The binder covered a surface of the target, a bacterial ChrR-like cupin domain-containing protein, made mostly of loops, where prolines and other nonpolar residues lay among charged side chains. All structures and binding outcomes described here were computed from modeled complexes, not measured.

Target sequence: MFRSRTLATLSVAVAALLVTRGPAPSAGHDDKKEMAALHRPDGLKWQDGPPSLPPGAKIAVLEGDPTKPGPFVFRVKVPDGYKIPPHTHPKPERVTIISGTFNLGMGDAFDEKKGEALPAGTYGTWPAGMKHYVWVKGETVVQFHGDGPWVIEYVNPADDPRKGKQ

Starting binder, a 79-residue minibinder: MPEELKNMTFDEIVAFLRERFPDLFENPPEGPEAQLAAKFYNEDFQYFFKKAIKEKEAGKLSEEEAIAKLKALYAAYAQ

Structure prediction before any mutation:
Amino acid sequence: MFRSRTLATLSVAVAALLVTRGPAPSAGHDDKKEMAALHRPDGLKWQDGPPSLPPGAKIAVLEGDPTKPGPFVFRVKVPDGYKIPPHTHPKPERVTIISGTFNLGMGDAFDEKKGEALPAGTYGTWPAGMKHYVWVKGETVVQFHGDGPWVIEYVNPADDPRKGKQ
Amino acid sequence: MPEELKNMTFDEIVAFLRERFPDLFENPPEGPEAQLAAKFYNEDFQYFFKKAIKEKEAGKLSEEEAIAKLKALYAAYAQ
């Protein structure tokens, strides 16, 4: 009978420790958890895309930091005819086609004949390490979300746009 | 590759990269929208650098494999 009551006191001590850590927030200067966040299409702040993507991509971060561990949401905007050579990611990708046409091919050799056209409204997930390649038709906007960091590794190192000039 | 990289040990290549690219081990200051690309550039370098070291230490890569990863990283960021 007395053994079951000893476990209850341990739970109370842990709860008290958590309560004392959080003083009232004075200002949520960069913490979106304290305020509602609305990202209207016309209000996105487009910047130059990651150097790991071929030139011409723009990026808008909606939530989190895709360069670090933790949840993120960002959009990439690419011009008509944009291509991404065969590559992988170390973590699952969660992808939403916002506008335009996102063509997805599987494997380690770029071949437009073997891809699938994914229209706006498509949502997909592909597992970590999946080899794939991309080409778009029309200006295309794609949303990515997941757990960071978002990193890209090219199947053929010669395709890596991060290569410095020799 | 520079000739001297061909004969470096793992510890020598780690030290060489720190000396060769000191700015890549720093995060760019927060600022205008144009700095996000620079943040990815430095963070990608740091990611692959740390991954090679961690995987060697965990026994997932041999020393030779980890050296090859760091040489590839150098080639990607060399001017």

The binder's helix 3 supplied most of the initial interface. Its F40 lay against target P50, I59, P66, T67 and W150, while its K39 and D44 formed salt bridges with target D65 and R162, respectively. Each round mutated the template, the best design so far. Mutations always refer to the binder.

## Round 1

Were the binder to take on A34F+Y47L, the predicted result would be a large loss of binding. Binder A34, in a loop, had made a backbone hydrogen bond to target Q47, and Y47 in helix 3 had covered target P90 and V151. The variant could not be placed reliably, so neither the added bulk nor the lost ring could be singled out.

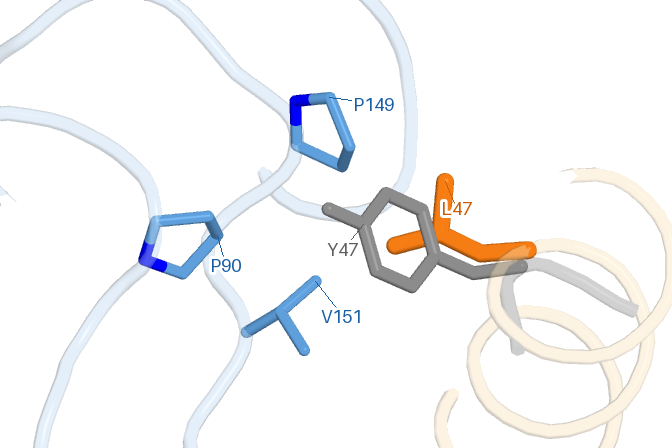
Y47L overlaid on the earlier pose near target P90, P149 and V151, with the old side chain gray, the new one orange and target residues blue. The close-ups each come from a single predicted structure, whose polar contacts are dashed; the text counts only contacts that most of the models share.

## Round 2

The binder bearing P32H+A37F was predicted to underperform the template by far, and its position was uncertain. Loop residue P32 had made no lasting contact, whereas A37 in helix 3 had rested against target P51. Phenylalanine may have been too large there, although removing the proline could also have mattered.

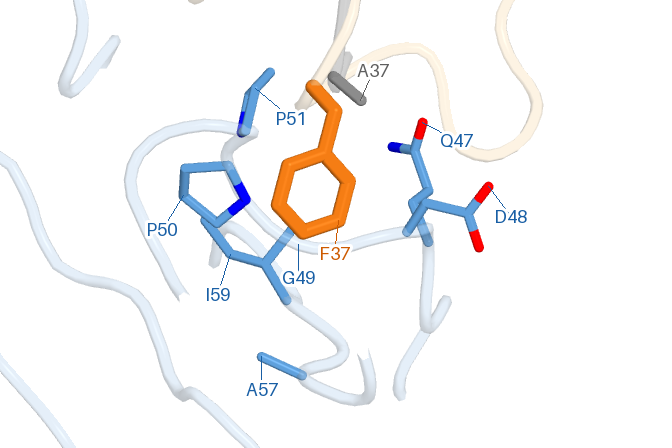
A37F overlaid on the earlier pose near target D48, P50 and P51.

## Round 3

For L36I+D44Q, predicted binding was lower. At position 36 of helix 3, isoleucine kept the contacts with target Q47 and V61 but lost I59. Binder Q44 gave up the salt bridge to target R162, instead hydrogen bonding to S52 and the W150 backbone and touching V151. These neutral contacts, and a new one between binder Y41 and target R162, apparently did not offset the losses.

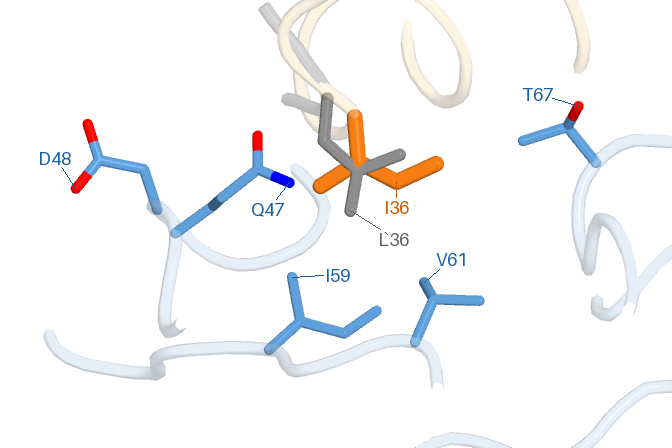
L36I beside target Q47, I59 and V61.

## Round 4

With Q35N, the expected result was an improvement in binding, and this variant became the template. The loop residue only grazed target Q47, both before and after its side chain was shortened, so the contacts did not explain the gain.

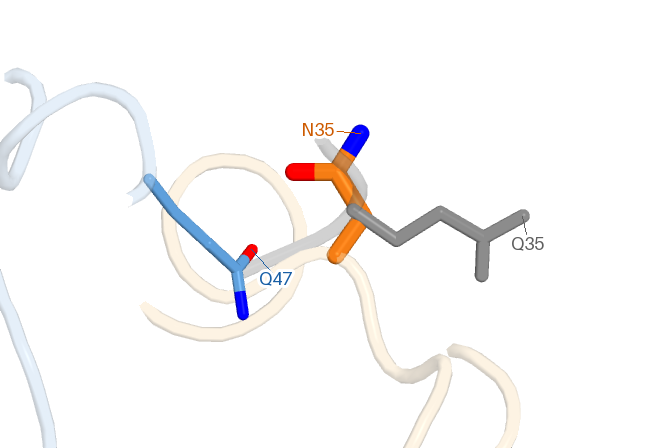
Q35N beside target Q47.

## Round 5

The binder bearing F48L performed like the template in the prediction and was not kept. Leucine at this helix 3 position touched target V151 and E153, as phenylalanine had, suggesting that an aromatic ring was unnecessary. Binder F45 gained contact with target R162, while binder A37 left target P51.

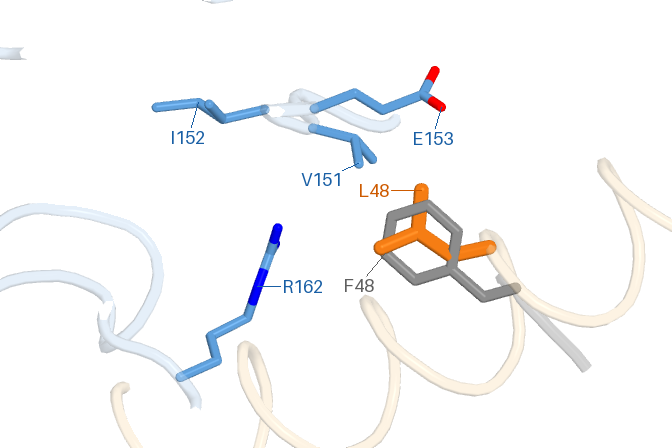
F48L beside target V151 and E153.

## Round 6

For Y47K+A76K, computed binding was much lower, with no dependable placement. In the template, binder Y47 covered target P90, P149 and V151, and A76 in helix 4 touched target K163. One lysine may have been ill suited to the nonpolar patch, and the other may have been repelled by K163.

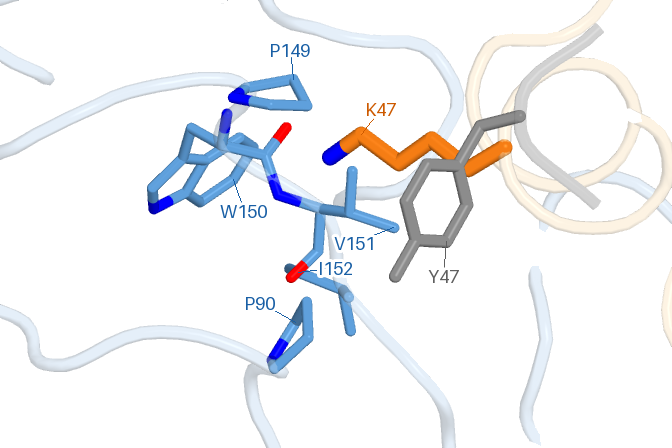
Y47K overlaid on the earlier pose near target P90, P149 and V151.

## Round 7

Were the binder to adopt E30K+D44S+Y47R+F48N, the modeled result would be a severe loss of binding. The complex was left unresolved. Binder loop residue E30, though near the like-charged target D65, had formed a salt bridge with target K68, as D44 had with R162. Removing both acids while placing polar side chains over target V151 probably compromised both charge pairing and nonpolar packing.

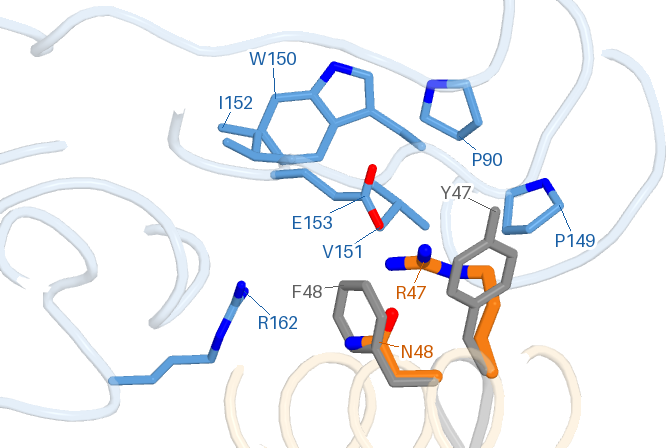
Y47R+F48N overlaid on the earlier pose near target P90, V151 and E153.

## Round 8

The binder bearing A34S+F48Y was predicted to fall far below the template and had no credible binding position. Both mutations added a hydroxyl, one where the binder backbone had bonded to target Q47 and one beside target V151 and E153. Burying a polar group near V151 may have been costly, but F48Y was not tested alone.

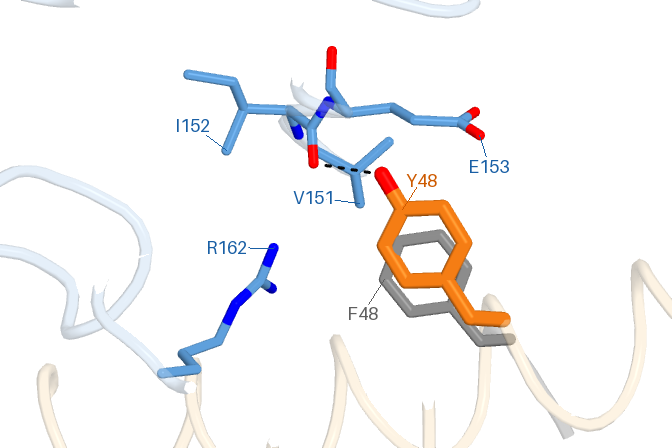
F48Y near target V151 and E153.

## Round 9

For K39R+A76V, predicted binding was higher, and both mutations entered the template. Binder R39 kept the salt bridge to target D65 and added a hydrogen bond to T67, despite approaching the positive K68. Binder V76 touched target D160 and R162, where alanine had touched K163. Binder D44 also settled against target R162, and binder Q79 against K163. Arginine's additional hydrogen-bond donors and valine's larger nonpolar surface could each have contributed.

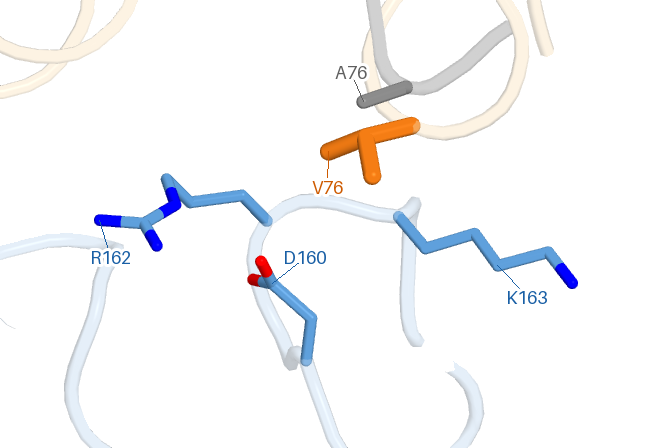
A76V beside target D160, R162 and K163.

## Round 10

With E43M+F48L+A72T+Q79N, the computed result was an improvement in binding, and all four were carried forward. In helix 3, E43 had touched only target T67, whereas methionine also reached P149 and V151, plausibly a better match for that nonpolar surface. Binder L48 preserved the contacts with target V151 and E153.

In helix 4, T72 met target P157, which alanine had not, and terminal N79 traded contact with target K163 for a hydrogen bond to Q166. Binder Y41 gained target R162 and K165, and binder K51 gained target P90. The hydrogen bond from binder A34 and the contact between binder L36 and target V61 were lost. F48L alone had been neutral, but no single mutation could be credited.

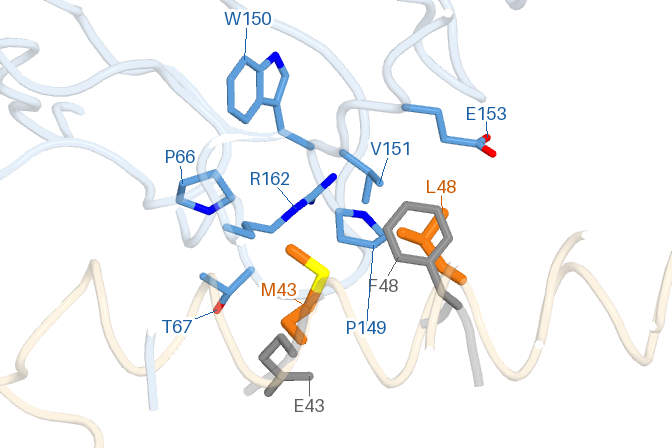
E43M+F48L beside target T67, P149, V151 and E153.

## Round 11

The binder bearing G31P underperformed the template in the prediction. Neither residue engaged the target, so proline may have acted by restricting the loop. Indirect changes were mixed: binder K69 gained a salt bridge to target E153, but binder R39 approached the like-charged target K68, and N79 lost its packing against target Q166.

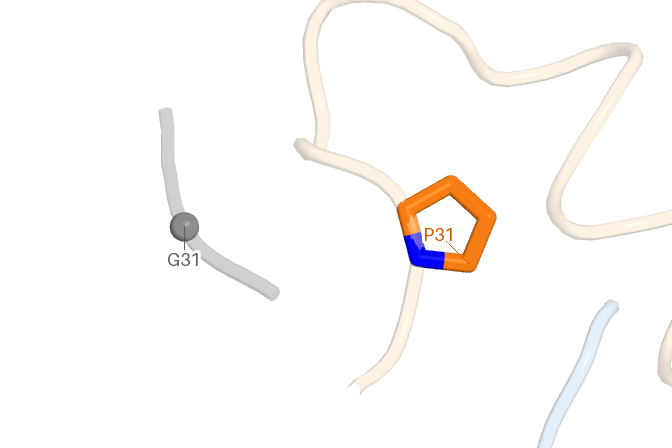
G31P, with the old binder overlaid on the new pose and no target residue close enough to draw.

## Round 12

For P28L+A58S, predicted binding was steady, and the template was retained. Neither the loop position 28 nor the helix 3 position 58 contacted the target before or after. Binder N79 lost its packing against target Q166 without evident cost.

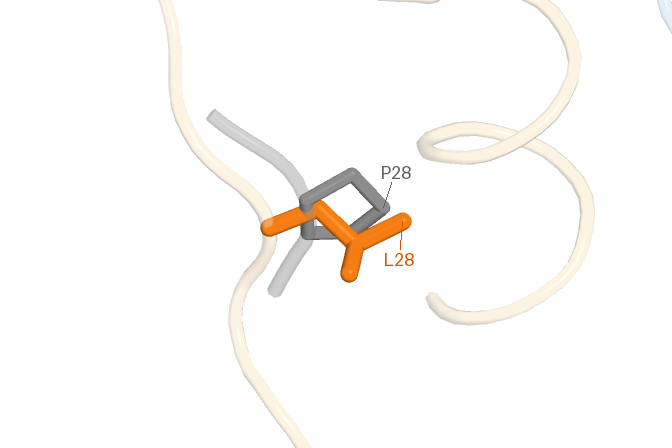
P28L, with no target residue close enough to draw.

## Round 13

Were the binder to carry P28L alone, the expected result would be no change in binding. Leucine again stayed clear of the target, and the mutation was not kept. Binder R39 approached target K68 here too, so that repulsion was unlikely by itself to explain round 11.

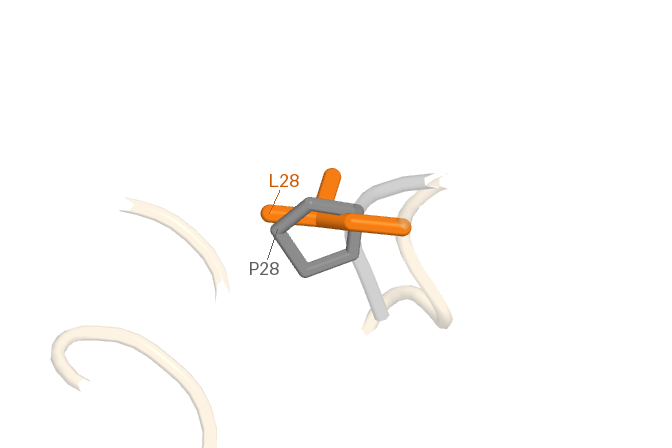
P28L as a single mutation, with no target residue in range.

## Round 14

The binder bearing Y77F was predicted to match the template and was not adopted. Both rings at this helix 4 position lay against target R162, suggesting that the hydroxyl contributed little.

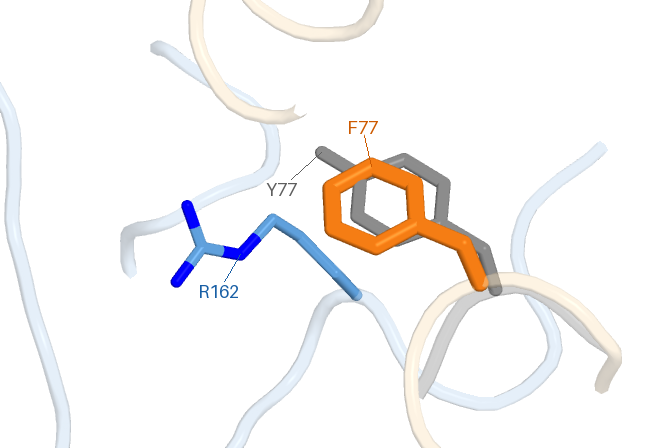
Y77F beside target R162.

## Round 15

For A37L+L48M+V76A+N79Q, modeled binding was far lower. Binder L37 touched target D48 instead of P51, and M48 left target V151 and E153 for R162. Binder A76 kept only target K163, losing D160 and R162, while Q79 lost the hydrogen bond to Q166. Binder R39 also lost its hydrogen bond to target T67. As in round 2, a larger residue at 37 accompanied a steep decline, but the reversions at 76 and 79 may have shared the responsibility.

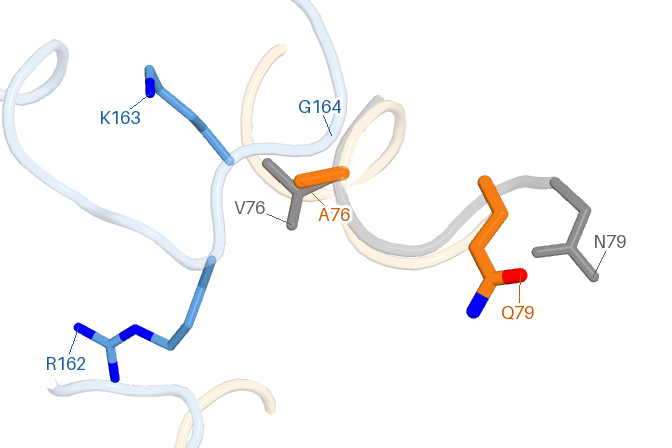
V76A+N79Q near target R162, K163 and G164, with the old binder overlaid on the new pose.

## Round 16

With L36S+Y41N+D44I+T72F, the predicted result was a large loss of binding, and no reliable complex emerged. Binder L36 had rested on target Q47, T72 on target P157, and Y41 in helix 3 on target P51, R162, K165 and Q166. Shrinking positions 36 and 41 probably cost contact surface, and isoleucine could not replace the salt bridge from D44 to target R162.

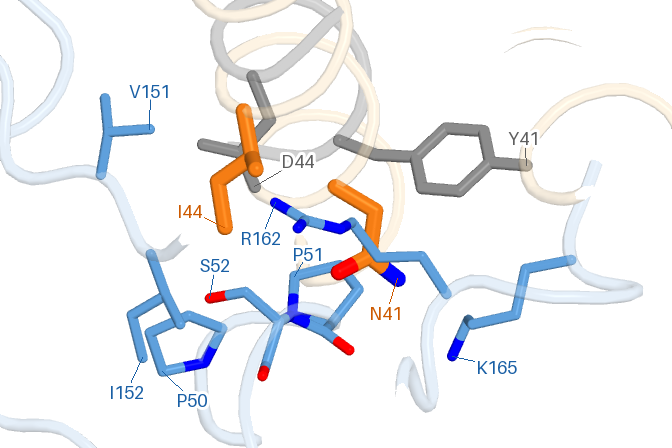
Y41N+D44I overlaid on the earlier pose near target P51, R162 and K165.

## Round 17

The binder bearing L36V+R39H+Y41E+Y47G was predicted to trail the template badly, and its placement was doubtful. The mutations shortened the side chain facing target Q47, replaced the arginine paired with target D65, and removed the rings covering target P51 and P90. Their individual effects could not be separated.

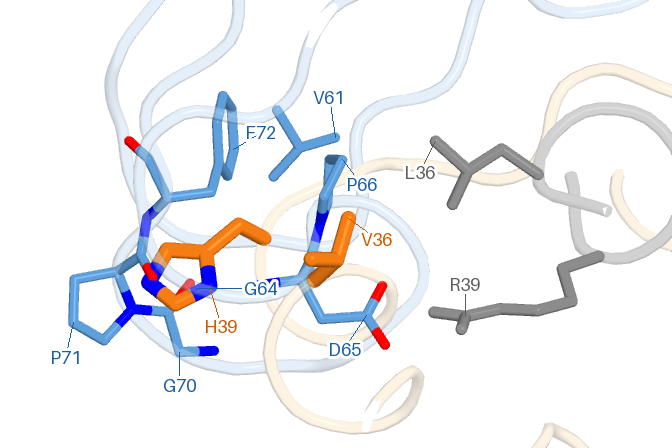
L36V+R39H overlaid on the earlier pose near target V61, D65 and P66.

## Round 18

For N7G, computed binding was steady, and the template stood. This helix 1 position lay away from the target. Binder K69 gained a salt bridge to target E153, while N79 lost its packing against target Q166.

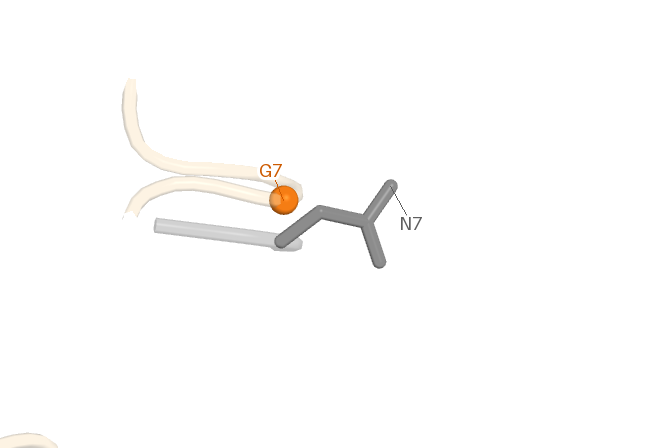
N7G, with no target residue close enough to draw.

## The final design and the target's preferences

The best design came from round 10 and carried Q35N+K39R+E43M+F48L+A72T+A76V+Q79N. It was predicted to bind far better than the starting binder, with a confidently modeled interface.

Final sequence: MPEELKNMTFDEIVAFLRERFPDLFENPPEGPEANLAARFYNMDFQYLFKKAIKEKEAGKLSEEEAIAKLKTLYAVYAN

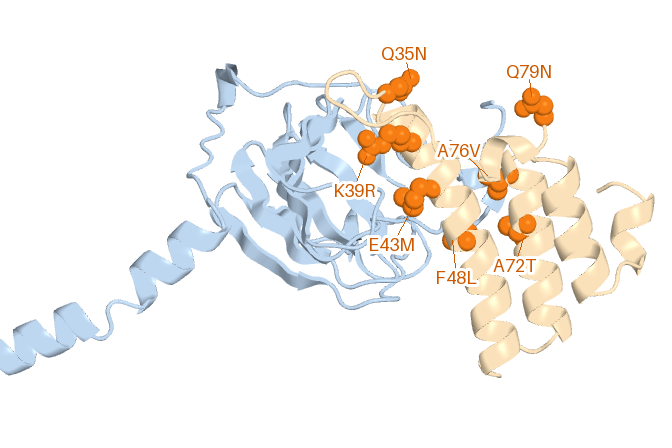
The final complex, with the target pale blue, the binder pale orange and side chains differing from the start as orange spheres.

The predictions favored a largely nonpolar face on binder helix 3: leucine at 36 against target Q47, alanine at 37 and tyrosine at 41 against target P51, and methionine at 43, tyrosine at 47 and leucine or phenylalanine at 48 around target V151. Binder F40 sat centrally, although it was never varied.

Around that face, the favored design paired binder E30 with target K68, R39 with D65, D44 with R162, and K51 with E153. Near the target's C-terminus, it used threonine at 72, valine at 76, either aromatic ring tested at 77, and asparagine at 79. Asparagine was also preferred at 35, for reasons the contacts left unclear.

The predictions disfavored proline at 31. They also disfavored variants that enlarged position 37, removed the acid at 44, replaced the tyrosine at 41 or 47, or made 48 more polar, although those changes were only tested alongside others.